Client: The target is a bacterial NusG-like N-terminal domain-containing protein: MMSPSTPSDLERSDLAREETPSVSDARCVPHWYVVRTRSRHEKVVRDQLIGREVETFLPLVERWSRWKDRRKKVAFPLFPGYCFARFPLVERLRVLNTVGVADLVGMCGRPEPVPDTEIEAIQLLAKTRLQYDPHPFLSEGMEVEVVRGPLAGVRGKLLRKDRMTRLVLAVTLIRQAAIVEVHPADVVHVGHP

The starting design is a 63-residue minibinder: QDYLNDESFEQLIRLLERYPPTEAIRLLFRARGFYLNDEQAEILYRVFKIFLRAYEERKRRRQ

Predicted complex (target, then binder):
């Protein structure tokens, strides 16, 4: 407990007029904190904390791919390995003793409170869809060359990115254009000719 | 793939040396396939400051 100074007897009576020592009151005030979880335990930790009557928020967002409008994405933790919990620091052991909890994020051994306005902003962010392209360095219209597989050596133009793991190319085979689907690891960008 | 690991925090530190904060966040996420608008990047930066401070403290303690 930090005591900035022992006040003189007169100053001590001024502090007594405040009715209670207020130093420990801050640890009794609930604040939001960041809970670091073991890998892939975010939902398990959320559910256990809720069952222990700790207010908890796990922001989940939906990934969305513009190439496949019918594909429904599974919601994922916006902050993998983390969730948020609201509690007073005097109750921190209840949180820390929860299976899957690694620690509380903070500085110099002290958990850092998250302002309510930041939690509200994260709630808004969690309602959005994140635009996702798993191969951001390959753009539609690029000339690419297939470097592995039965089409190795074939050059084509990237028409679109289909599915999260596949590319659709326009290639010329035997003087005819063909549409082929290849894995991104099997092509390279051909620099501008 | 995870933007909250030590490698990603080091990358963000380097980006912050060259770019404004929201652009640094957009670049970090773009490299992982995510396109962020300005509002999304601002919110993420504010939260990432908490993570980044904690990372830098852990890094100092290991030395």
């Amino acid at each position: 407990m930090m005591s900035p100074s022992t006040p003189s007897d007169l100053e001590r009576s001024d502090l007594a007029r405040e009715e209670t020592p207020s130093v420990s009151d801050a640890r009794c005030v609930p604040h939001w904190y960041v809970v670091r979880t073991r890998s892939r335990h975010e939902k398990v930790v959320r559910d256990q904390l809720i069952g222990r009557e700790v207010e908890t928020f796990l922001p989940l967002v939906e990934r969305w791919s513009r190439w496949k409008d019918r594909r429904k994405k599974v919601a994922f933790p916006l902050f993998p390995g983390y969730c948020f919990a609201r509690f007073p620091l005097v109750e921190r052991l209840r949180v820390l003793n929860t299976v899957g909890v690694a620690d509380l994020v903070g500085m110099c051994g002290r958990p850092e409170p998250v302002p309510d306005t930041e939690i509200e902003a994260i709630q808004l962010l969690a309602k959005t869809r994140l635009q996702y392209d798993p191969h951001p360095f390959l753009s539609e219209g690029m000339e690419v060359e297939v470097v592995r597989g039965p089409l190795a050596g074939v050059r084509g133009k990237l028409l679109r990115k289909d599915r999260m793991t596949r590319l659709v190319l326009a290639v010329t085979l035997i003087r005819q254009a063909a549409i082929v689907e290849v894995h991104p690891a099997d092509v390279v960008h051909v620099g501008h000719p | 793939q995870d933007y909250l690991n030590d490698e990603s925090f080091e990358q963000l530190i380097r980006l912050l040396e060259r770019y404004p904060p929201t652009e640094a966040i957009r670049l970090l996420f773009r490299a992982r396939g995510f396109y962020l608008n300005d509002e999304q990047a601002e919110i993420l930066y504010r939260v990432f400051k908490i993570f980044l401070r904690a990372y830098e403290e852990r890094k100092r303690r290991r030395q």

How does it sit?

Consultant: All structures and outcomes here are computed, and none is measured. The binder's third helix lays I43, L44, V47, F48, I50 and F51 across a hydrophobic surface that includes target F79, Y82, V114, I122 and L125. Binder R46 and R53 form salt bridges with target E118 and E112. In a binder loop, G33 and Y35 pair backbones with target D133 and Q131. This design is the first incumbent, the best so far, on which variants are built and judged.

Client: With L4Y, R30I, A31R and L44K, does the binder become less sticky?

Consultant: Yes, far less sticky by prediction, with no reliable pose. Binder L44 normally rests against target L78, F79 and L125, where burying a charged lysine is probably costly, though the other mutations may contribute.

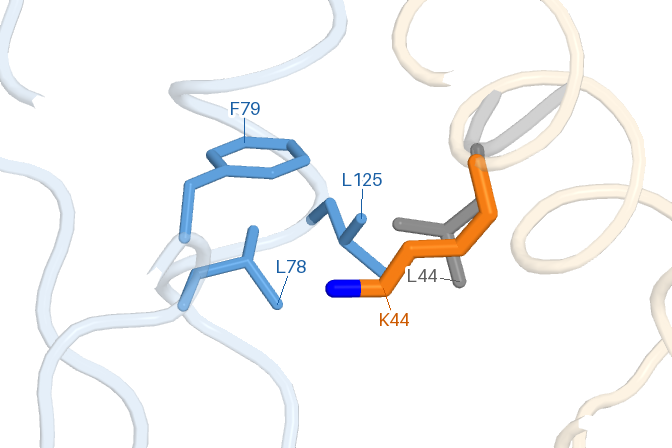
L44K overlaid on the incumbent's pose near target L78, F79 and L125, with the old side chain gray, the new orange and target residues blue. Each close-up shows one of several predicted models, with close polar atoms joined by dashes; the text goes by what most predictions agree on, which may be fewer bonds.

Client: Do I50V and F51E help or hurt?

Consultant: They hurt badly in the prediction, leaving the placement uncertain. Glutamate puts a charge where the binder's ring meets target V34, F79 and Y82, a likely mismatch, while valine offers target V114 less surface.

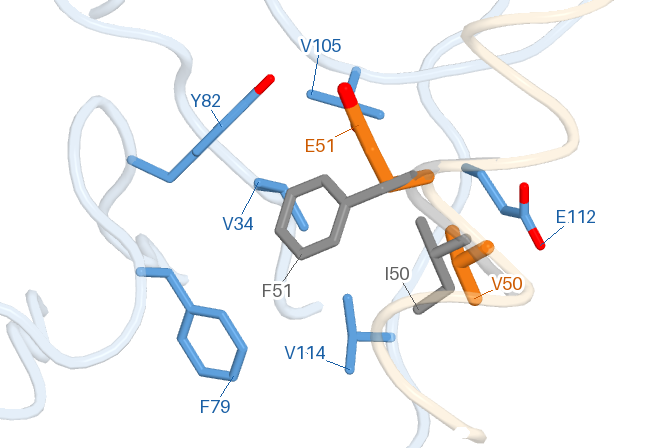
F51E and I50V overlaid on the incumbent's pose near target V34, F79, Y82 and V114.

Client: What consequence do L4Y, Q40W, V47I and E57F have?

Consultant: Predicted binding becomes much weaker. Large rings replace binder Q40, which hydrogen-bonds to target T128, and binder E57, which lies against target M107 and C108. Without a dependable pose, the cause stays open.

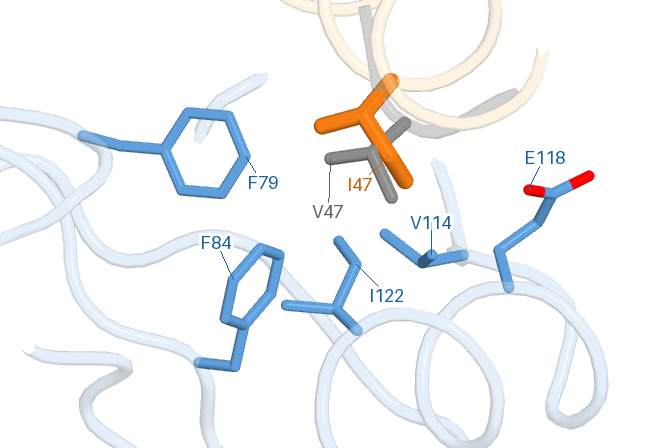
V47I beside target F79, F84 and I122.

Client: Is the binder less sticky with L4I, Y35F, R46K and R61V?

Consultant: Yes, much less, as modelled, and no trustworthy pose emerges. Phenylalanine could in principle keep the backbone bond to target Q131, and lysine the salt bridge to target E118, so the contacts don't explain this.

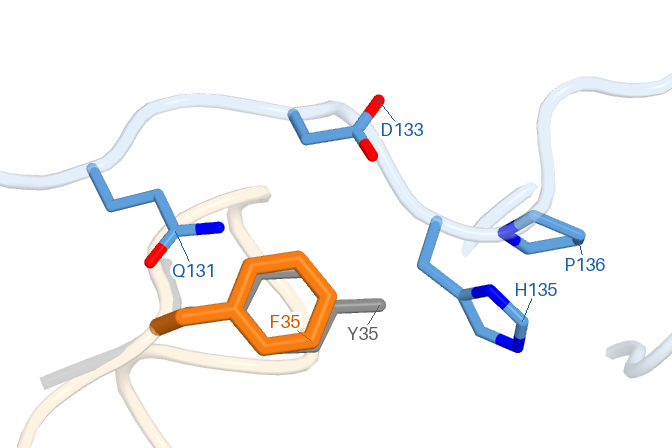
Y35F beside target Q131 and D133.

Client: Do D2E, G33V, F34M and L44V help or hurt?

Consultant: They are predicted to hurt greatly, with no clear docking. Valine may distort the glycine-containing loop paired with target D133, and methionine removes the ring lying against target R63, L130 and Y132. Neither effect is isolated.

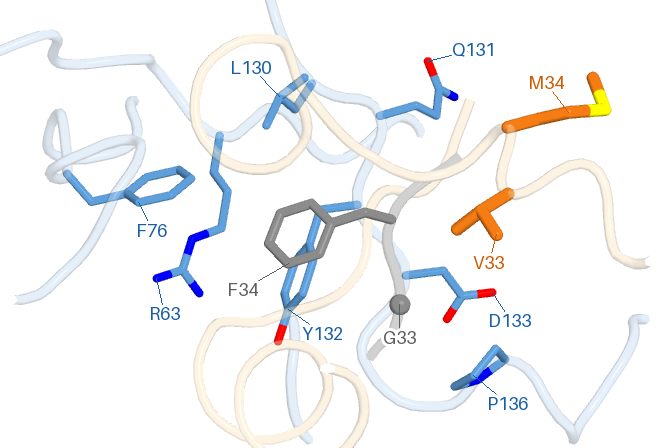
F34M and G33V overlaid on the incumbent's pose near target R63, L130, Y132 and D133.

Client: What do D2G, L4F, R46S and F48W do to binding?

Consultant: It is expected to weaken. Serine gives up the salt bridge to target E118. The binder's N-terminal loop also rearranges: position 4 trades target F79 and Y82 for P80, and binder Y3 lets go of target L78. Either change could matter.

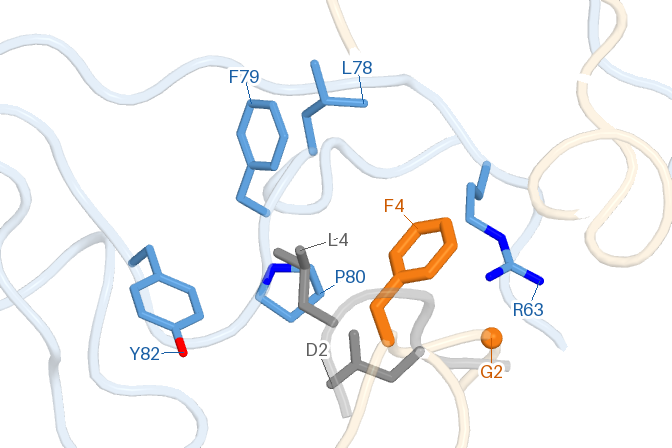
L4F and D2G beside target L78, F79, P80 and Y82.

Client: Do L44I and I50R make the binder less sticky?

Consultant: No, about equally sticky in the model, so the incumbent stays. Binder R50 still touches target V114, bridges to E112 and E118, and hydrogen-bonds to the P113 backbone. However, binder R46 loses its salt bridge and position 44 loses target L78, perhaps cancelling the gain.

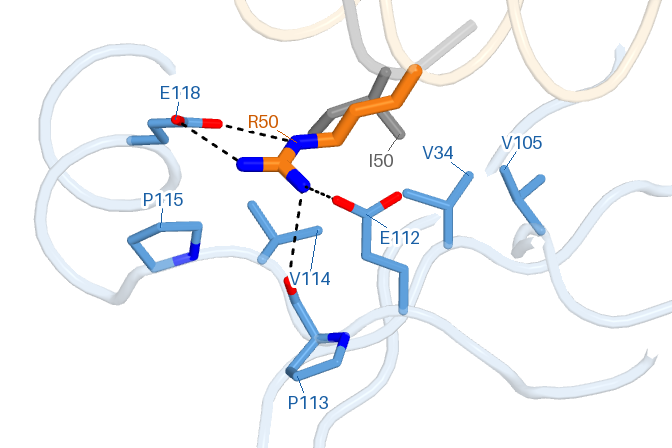
I50R beside target E112, P113, V114 and E118.

Client: Does I50R with F51L help or hurt?

Consultant: It helps greatly by prediction, and this variant becomes the incumbent. Arginine seems to suit the site, its carbon stem against target V114 and its charged tip bridging E112 and E118. Binder L51 keeps target V34 and Y82 while exchanging F79 for V105. Since the previous variant also carries R50, the difference probably lies in gaining L51, keeping L44, or both.

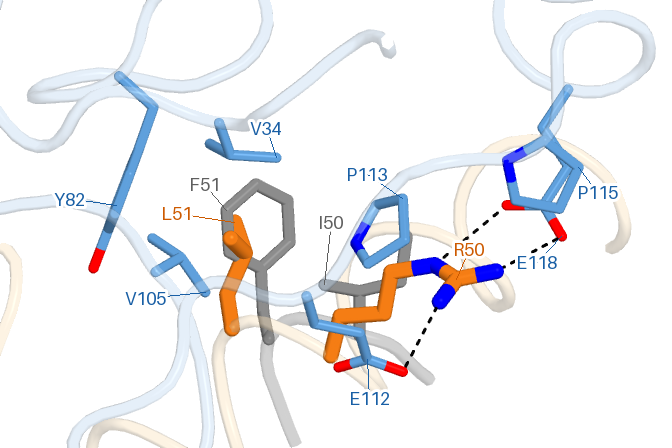
I50R and F51L beside target V34, Y82, V105, E112 and E118.

Client: What follows from adding R32L and E57V?

Consultant: Computed binding becomes far weaker. Valine still touches target M107 but cannot make the incumbent's hydrogen bond from E57 to the target's C108 backbone, a plausible cost. Binder L51 also loses target V34, while binder L32 only grazes the surface.

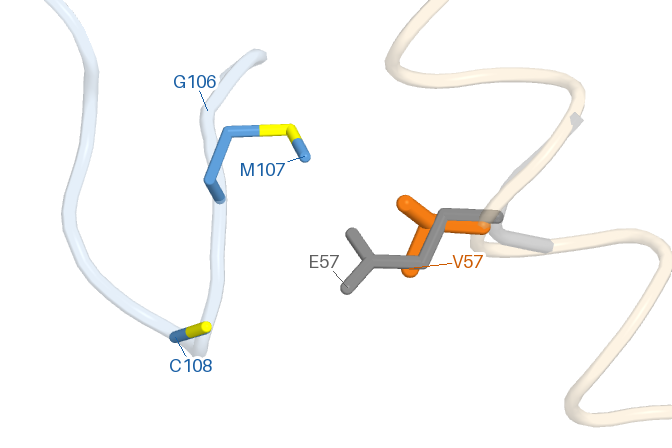
E57V beside target M107 and C108.

Client: With F29W, A31L, G33Q and E57K, is the binder less sticky?

Consultant: Yes, far less in the prediction, with no convincing pose. Tryptophan may crowd target L78, glutamine may strain the loop beside target D133, and lysine reverses the charge near target C108. Their shares cannot be separated.

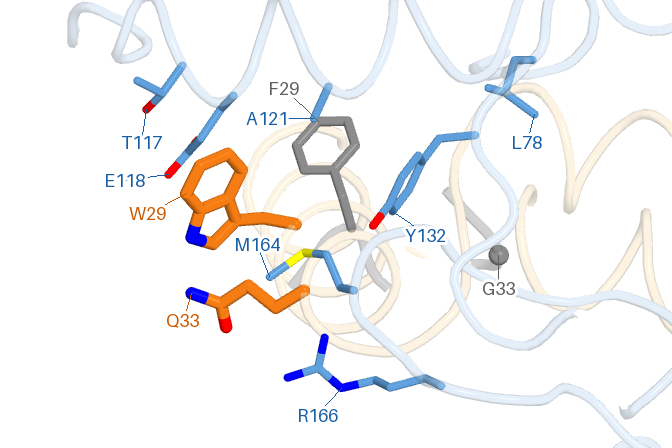
F29W and G33Q with target L78, E118, A121 and Y132.

Client: Do Y3W and F48Y help or hurt?

Consultant: Neither, as modelled, so they are not kept. Binder W3 settles against target F76 and P80, while binder Y48 retains target F79 and hydrogen-bonds to the L78 backbone. The added contacts bring no evident advantage.

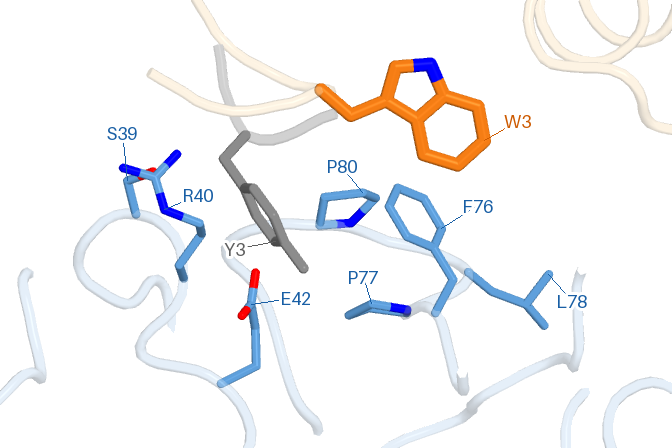
Y3W beside target F76 and P80.

Client: How do D2S, R32Q, E57A and R58D affect binding?

Consultant: It is predicted to become much weaker. Alanine forfeits the bond to target C108, which again may matter. Binder R58 lies against target R36 despite their like charges, and the shorter aspartate loses that contact. A new hydrogen bond from binder Q32 to target R63 apparently cannot compensate.

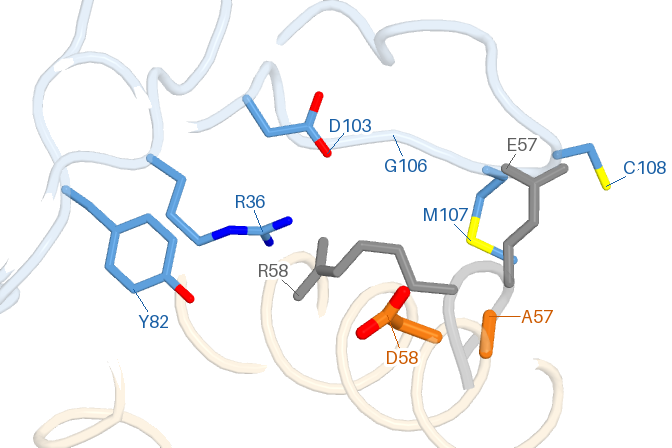
E57A and R58D beside target R36, M107 and C108.

Client: Does stickiness drop with L44W and R50F?

Consultant: Yes, sharply, by prediction. Phenylalanine keeps target V114 but cannot form salt bridges with E112 and E118, although binder R46 recovers the latter. Bulky W44 may also displace its binder neighbours, since F29, L36 and I43 each lose a target contact.

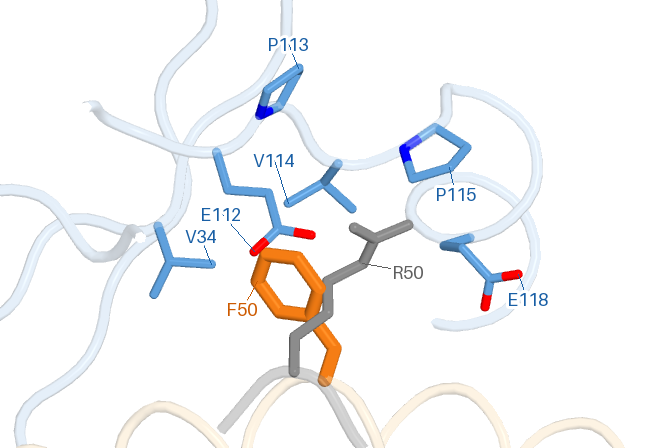
R50F beside target E112, V114 and E118.

Client: Do D2M, F29L, I43V and V47F help or hurt?

Consultant: Neither, in the computed comparison, and the incumbent stands. Binder F47 extends to target V34, binder V43 keeps its partners, and binder M2 pairs backbones with target L78. Binder positions 29 and 44 lose that same leucine, so gains and losses may balance.

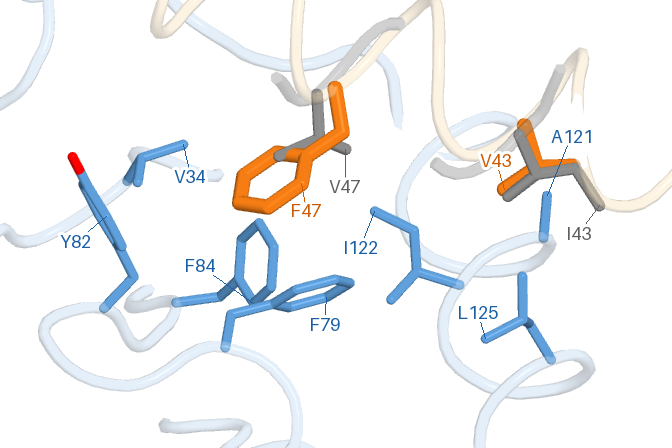
V47F and I43V beside target V34, F79, F84, I122 and L125.

Client: What is the consequence of Y3E, N5D, A41G and L51M?

Consultant: Modelled binding becomes weaker, and the pose shifts. Methionine touches target F79 instead of V105, the new acidic residues lose faint contacts around target P80, and glycine may loosen the binder's third helix. No single cause stands out.

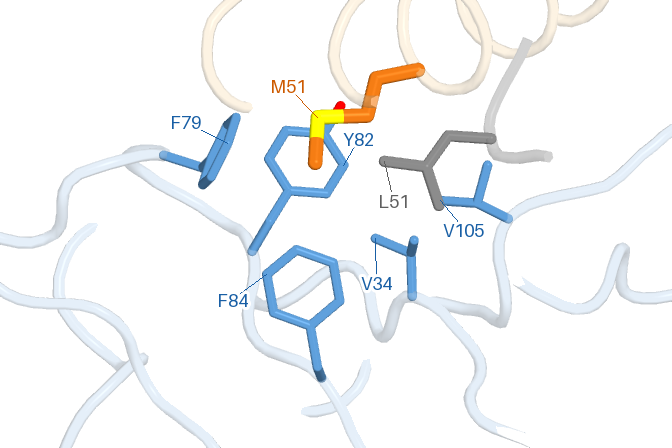
L51M beside target V34, F79, Y82 and V105.

Client: With L4F, A24S, F29Y and V47I, does the binder become less sticky?

Consultant: No, it is predicted to be stickier, and becomes the incumbent. In the binder's second helix, Y29 keeps its ring against target L78 and adds a hydrogen bond to that residue's backbone. Binder F4 reaches target P80, and binder Y3 gains a bond to target R40. Binder I47 retains target F79, F84 and I122, while binder S24 makes no lasting contact. The gain belongs to the combination.

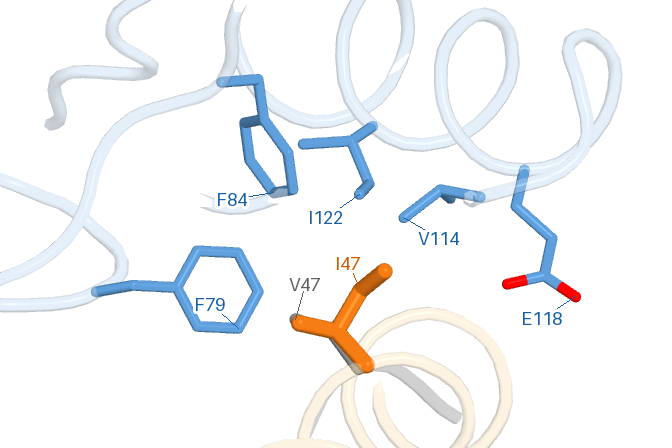
V47I beside target F79, F84 and I122.

Client: Which design is best overall?

Consultant: This incumbent, carrying L4F, A24S, F29Y, V47I, I50R and F51L. It is predicted to bind far better than the start, with a confidently modelled interface: QDYFNDESFEQLIRLLERYPPTESIRLLYRARGFYLNDEQAEILYRIFKRLLRAYEERKRRRQ

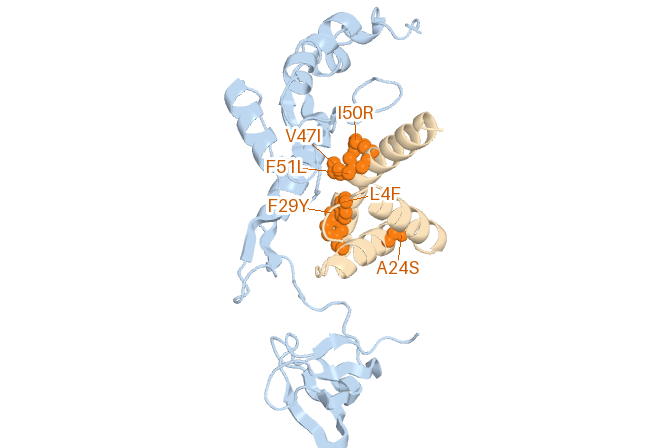
The final complex, with the target pale blue, the binder pale orange and side chains that differ from the start as orange spheres.

Client: What does this target want from a binder?

Consultant: The predictions favor a helix with hydrophobic side chains at 43, 44, 47, 48 and 51, covering the target surface around F79, Y82, I122 and L125. Leucine fares best at binder 44 and 51, while 47 and 48 tolerate some variety. At the edge, they favor binder R50 between target E112 and E118, binder E57 at the target's C108 backbone, and binder Y29 at its L78 backbone. The best designs also keep the binder's G33, F34 and Y35 along target Q131 to D133.

The predictions argue against charges at binder 44 or 51, replacing E57, exchanging R50 for a hydrophobic ring, and enlarging G33. Because the mutations come in groups, each of these preferences remains an inference.